Interviewer: What surface of the target does the binder cover?

Designer: A patch of helices and adjoining loops on a DUF6933 domain-containing protein from Chitinophagaceae. Every structure and binding outcome here is a computed prediction, not an assay result.

Interviewer: The target sequence is: MLIIRATQKLLNTSRLTASLHISQATEGQMLHSWYCSLLSTGFTGKLMVMYVHEPSLLSIICRGKTISGTWEEFKHRLPLLLKKFDFQSSFIESETGLADKYVVSKTNSRSMLAYINQMKIHLEIHSSRFDTYENISQDLLEESMMNYLYQTGNKSNSYRTAIEFWKDQNAIL

The starting 79-residue minibinder is: DEEERAERIIRLLIRQLDRLIEYFEENGFPKLSSGFIEFKLDAFAEARDKYFSHFKGNSEEMNRAMRSIEEFKELVKKR

Mutations are always in the binder, and each mutant is compared with the incumbent, the best design so far. What does binder Arg15, in helix 1, touch, and is R15L predicted to retain less affinity?

Designer: The starting design has no reliable pose, so its contacts are unknown. Yes, R15L retains less, and it has no dependable placement either.

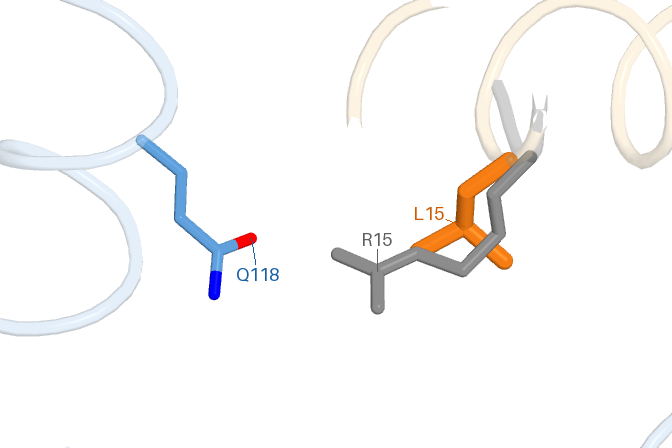
R15L near target Gln118, with the old side chain gray, the new one orange and target residues blue. Here and below, any dashes link polar atoms that lie close in one sampled model; the text follows the consensus of the predictions, so the two can differ.

Interviewer: Do I9Y in helix 1, P30Q in the loop and F36E in helix 2 push predicted affinity up or down?

Designer: Down. The pose stays uncertain, so contacts cannot say why.

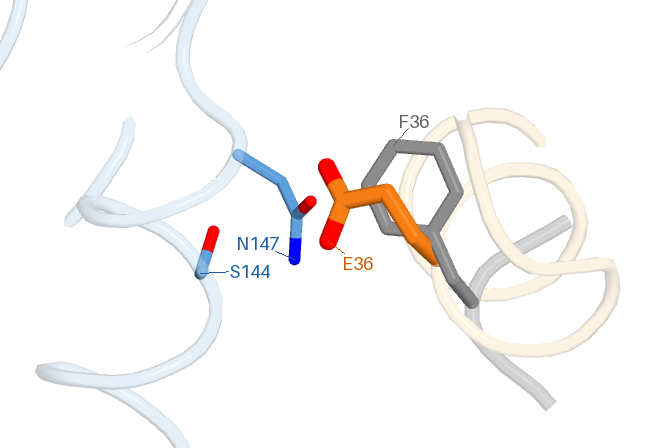
F36E near target Ser144 and Asn147, with the old binder laid onto the new pose.

Interviewer: What is the expected outcome of Q16E with A43R, which add a charge to each of the first two helices?

Designer: Likely impaired, again without a trustworthy pose.

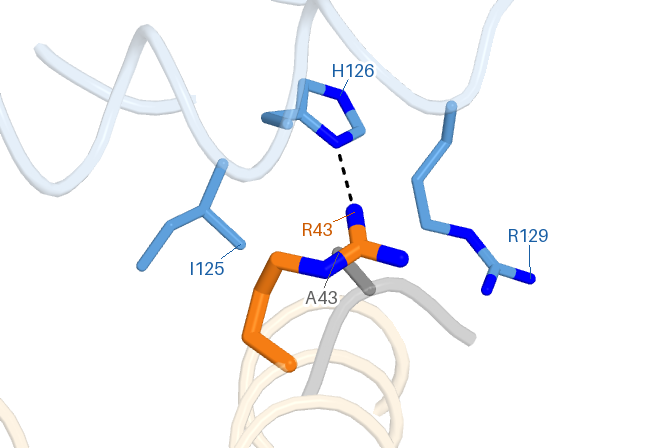
A43R near target Ile125, His126 and Arg129.

Interviewer: L32A trims a loop residue, while F39I and E46R alter helix 2. Is less affinity predicted?

Designer: Yes, less. The binder's position remains unresolved.

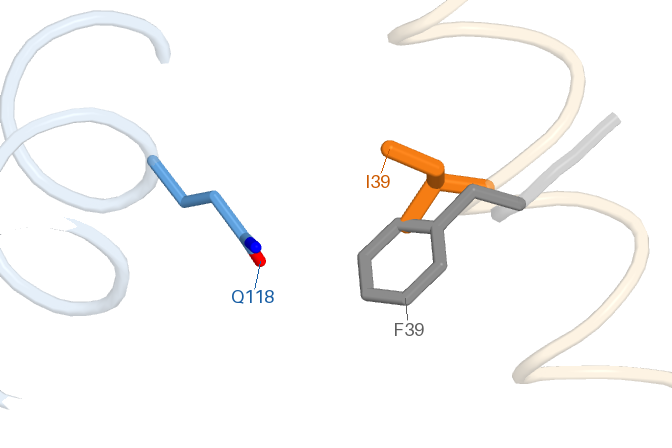
F39I near target Gln118, with the old binder laid onto the new pose.

Interviewer: Which way does modelled affinity go with R19Y and F24L in helix 1, plus K31R in the loop?

Designer: Down, with no credible interface to inspect.

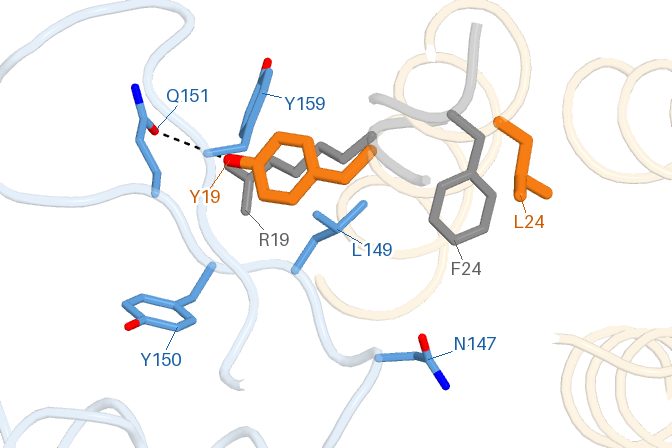
R19Y and F24L near target Asn147, Leu149, Tyr150, Gln151 and Tyr159.

Interviewer: What do you expect from Q16A and R19K in helix 1, with an aromatic E46F in helix 2?

Designer: Likely weaker binding. The pose is unsettled, and no mutation can be singled out.

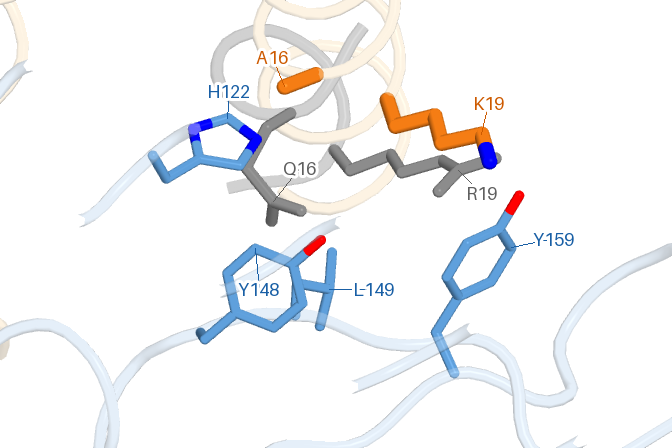
R19K and Q16A near target His122, Tyr148, Leu149 and Tyr159.

Interviewer: R15K keeps a positive charge, and D42I removes a negative one from helix 2. Does predicted affinity fall?

Designer: It does, and the placement is still doubtful.

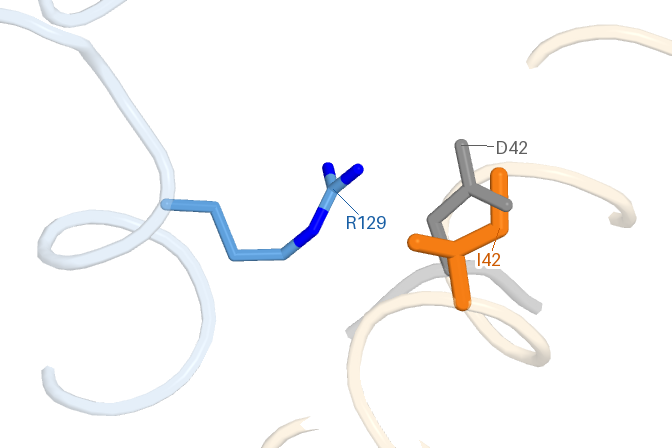
D42I near target Arg129.

Interviewer: Is modelled affinity up or down with P30A in the loop, and K40Q and D42M neutralizing charges in helix 2?

Designer: Down, with no firm pose to explain it. The starting design remains the incumbent.

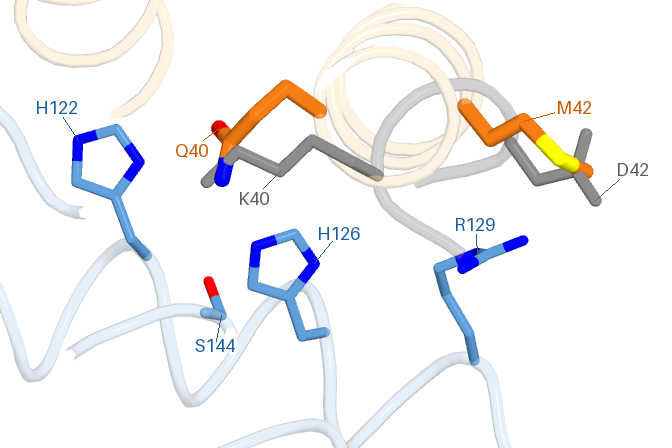
K40Q and D42M near target His122, His126, Arg129 and Ser144.

Interviewer: L20Q makes a helix 1 position polar, and E46Y swaps an acid for an aromatic in helix 2. What is the expected outcome?

Designer: Likely much improved, and both carry forward. A defined pose emerges, with binder Gln20 against target Leu149 and binder Tyr46 against target Arg129. A tyrosine ring can lie along an arginine side chain, which may help anchor helix 2. But the mutations arrive together, so neither gets sole credit, and the mutant containing E46F shows that a ring there is no guarantee.

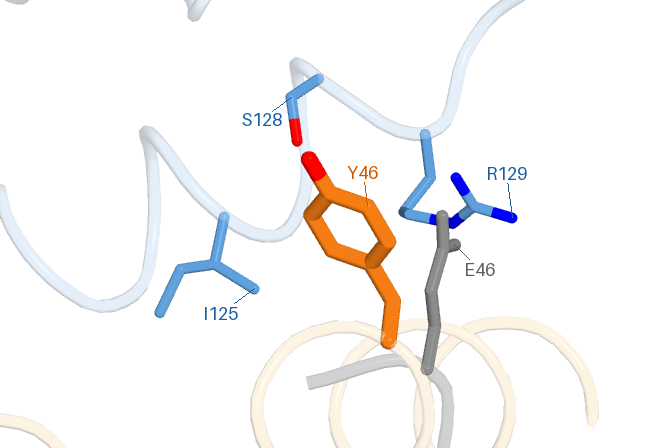
E46Y near target Ile125, Ser128 and Arg129.

Interviewer: Binder Leu12, in helix 1, rests on target Gln118, Ile121 and His122. Is L12V predicted to retain less affinity?

Designer: No, it holds more and becomes the incumbent. Valine keeps Gln118 and Ile121 but gives up His122, and binder Arg19 loses its contact with target Leu149. Those losses don't explain a gain, though a smaller hydrophobic side chain may let the helix sit more comfortably.

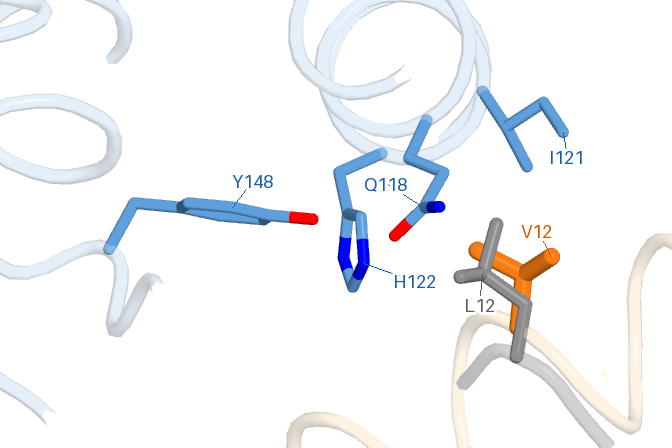
L12V near target Gln118, Ile121, His122 and Tyr148.

Interviewer: Binder Gln20 now hydrogen-bonds to the backbone of target Asn147 as well as touching Leu149. Binder Phe36 covers target Leu140, Glu143 and Ser144. Do Q20V and F36Q push predicted affinity up or down?

Designer: Sharply down. Val20 still meets Leu149 but cannot make that hydrogen bond, and Gln36 only grazes Glu143 and Asn147. Binder Leu32 gains contact with Asn147, while binder Ser33 loses its hydrogen bonds to Glu143. Losing either the amide or the ring's broad cover could account for the drop.

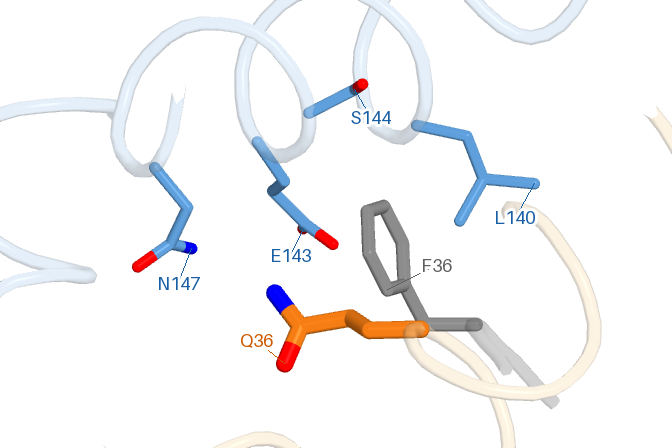
F36Q near target Leu140, Glu143, Ser144 and Asn147.

Interviewer: Binder Gln16 lies against target His122, Tyr148 and Leu149, and hydrogen-bonds to the Leu149 backbone. Binder Gln20 has its Asn147 bond, and Pro30 just brushes Asn147. What do you expect from Q16H, Q20E and P30K?

Designer: Likely much impaired. His16 keeps the same neighbours and Glu20 keeps Leu149, but both backbone hydrogen bonds vanish, and Lys30 finds no lasting partner. Binder Ser33 loses its backbone bond to Glu143, although binder Leu32 and Tyr46 reach target Asn147 and Ser128, respectively. I infer that this target loop suits glutamine, whose amide can donate a hydrogen bond where glutamate cannot.

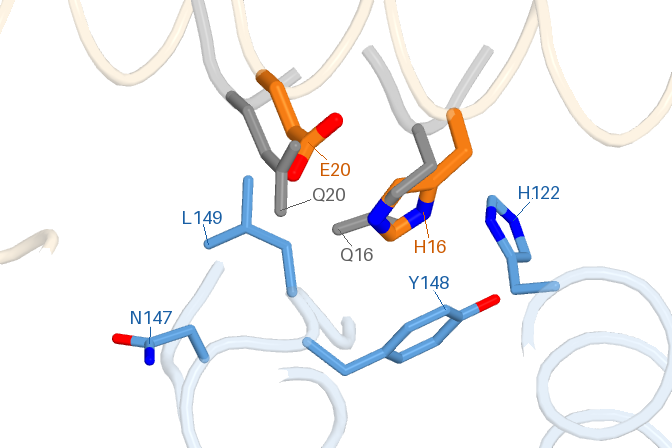
Q16H and Q20E near target His122, Asn147, Tyr148 and Leu149.

Interviewer: In helix 1, Arg5 has no persistent contact, Val12 sits on target Gln118 and Ile121, and Tyr23 meets target Leu149 and Glu164, hydrogen-bonding to the latter. Do R5K, V12Y and Y23M leave less predicted affinity?

Designer: Yes, far less, and the pose becomes unreliable. Tyrosine may be too bulky at position 12, consistent with valine beating leucine. Methionine also lacks the Tyr23 hydroxyl, so the cause isn't isolated.

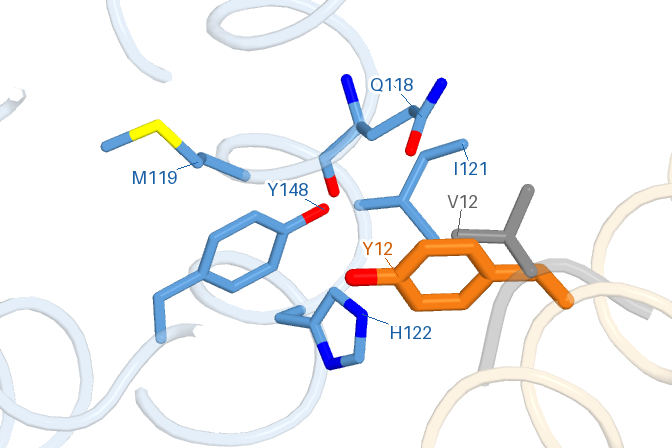
V12Y near target Gln118, Met119, Ile121, His122 and Tyr148, with the mutant laid onto the earlier design's pose.

Interviewer: The binder's loop residue Ser33 hydrogen-bonds to target Glu143. In helix 2, Phe39 contacts target His126, Phe130 and Leu140, and Ala47 contacts Ile125. Which way do S33N, F39H and A47V move modelled affinity?

Designer: Up, and all three carry forward. His39 keeps the old ring's partners, adds Arg129 and hydrogen-bonds to the His126 backbone. Val47 stays on Ile125, while Asn33 only skims Glu143. Binder Arg8 and Leu13 take over from Ile9 at target Ile121, and Leu32 reaches target Phe85. Binder Phe36 loses Glu143, and Ala43 loses His126.

A ring that also hydrogen-bonds and a larger hydrophobic group beside Ile125 are both plausible benefits, though neither is isolated. The Ser33 bonds appear dispensable.

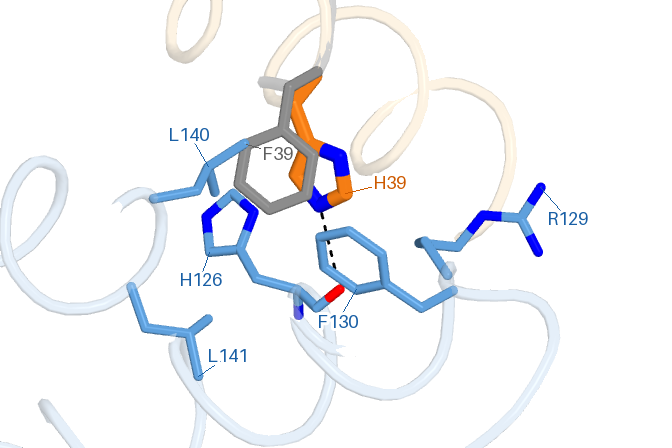
F39H near target His126, Arg129, Phe130, Leu140 and Leu141.

Interviewer: Binder Tyr23 now lies on target Leu149, Thr161 and Glu164, keeping its hydrogen bond. Binder Tyr46 spans target Ile125 and Arg129, and Glu60, in helix 3, has no stable contact. What is expected of Y23R, Y46D and E60P?

Designer: Likely far weaker binding. Arg23 keeps Leu149, forms a salt bridge with Glu164 and hydrogen-bonds to the backbone of target Tyr159. Asp46 forms a salt bridge with Arg129 but leaves Ile125. Binder Arg19 gains a bond to the Leu149 backbone, while Gln20 loses its Asn147 bond and Arg8 loses Ile121. Charge pairs pay a price for shedding water and may not replace the rings' packing. Pro60 stays off the target but could also disrupt its helix.

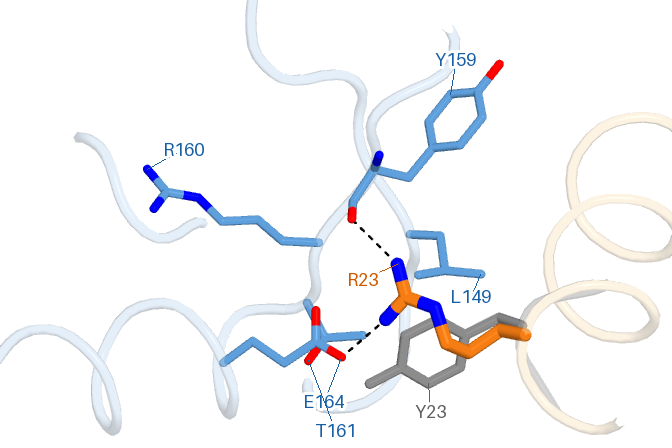
Y23R near target Leu149, Tyr159, Arg160, Thr161 and Glu164.

Interviewer: Binder Arg19 leans on target Leu149 and Tyr159, Phe36 on Ser144, and Tyr46 on Ile125 and Arg129. Do R19K, F36E and Y46D leave less predicted affinity?

Designer: Yes, much less, and the pose is no longer dependable. Replacing two rings with acids probably costs packing, and Glu36 might be repelled by target Glu143. R19K could contribute too.

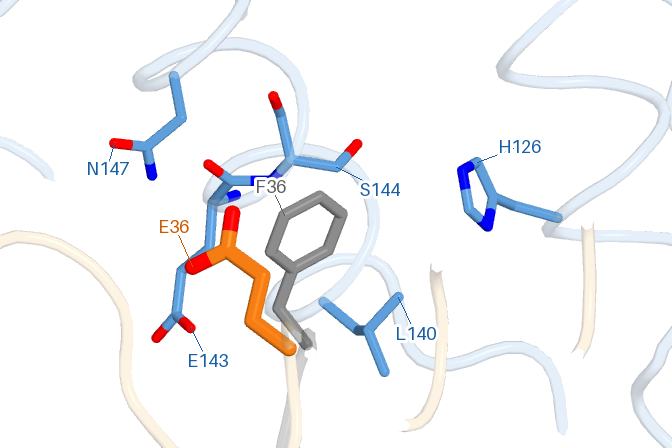
F36E near target His126, Leu140, Glu143, Ser144 and Asn147, with the mutant laid onto the earlier design's pose.

Interviewer: Which design is best overall?

Designer: The one carrying L12V, L20Q, S33N, F39H, E46Y and A47V. It is predicted to bind far better than the start, with a confidently modelled interface.

Its sequence is: DEEERAERIIRVLIRQLDRQIEYFEENGFPKLNSGFIEHKLDAFAYVRDKYFSHFKGNSEEMNRAMRSIEEFKELVKKR

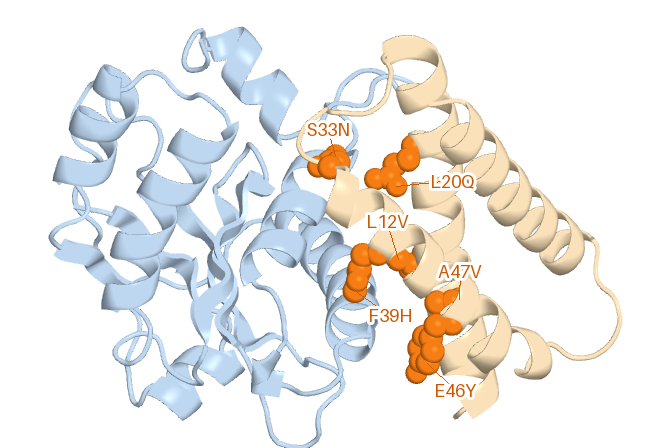
The whole final complex, with the target pale blue, the binder pale orange and side chains that differ from the start as orange spheres.

Interviewer: What does this target want from a binder?

Designer: In helix 1, the predictions favor compact Val12 against target Gln118 and Ile121, with binder Ile9 and Leu13 covering target Ile125. They favor glutamines at 16 and 20, bonding to the backbone of target Leu149 and Asn147, and Tyr23 reaching target Glu164.

In helix 2, they favor rings: Phe36 on target Ser144, His39 between target His126 and Phe130, and Tyr46 across target Ile125 and Arg129. Binder Val47 adds hydrophobic contact with Ile125, and Asp42 pairs with Arg129.

They disfavor bulk at 12, losing either glutamine, and trading the rings at 23, 36 and 46 for charges, even where a salt bridge forms. Only the preference for valine over leucine at 12 rests on a single mutation, so the rest is less certain.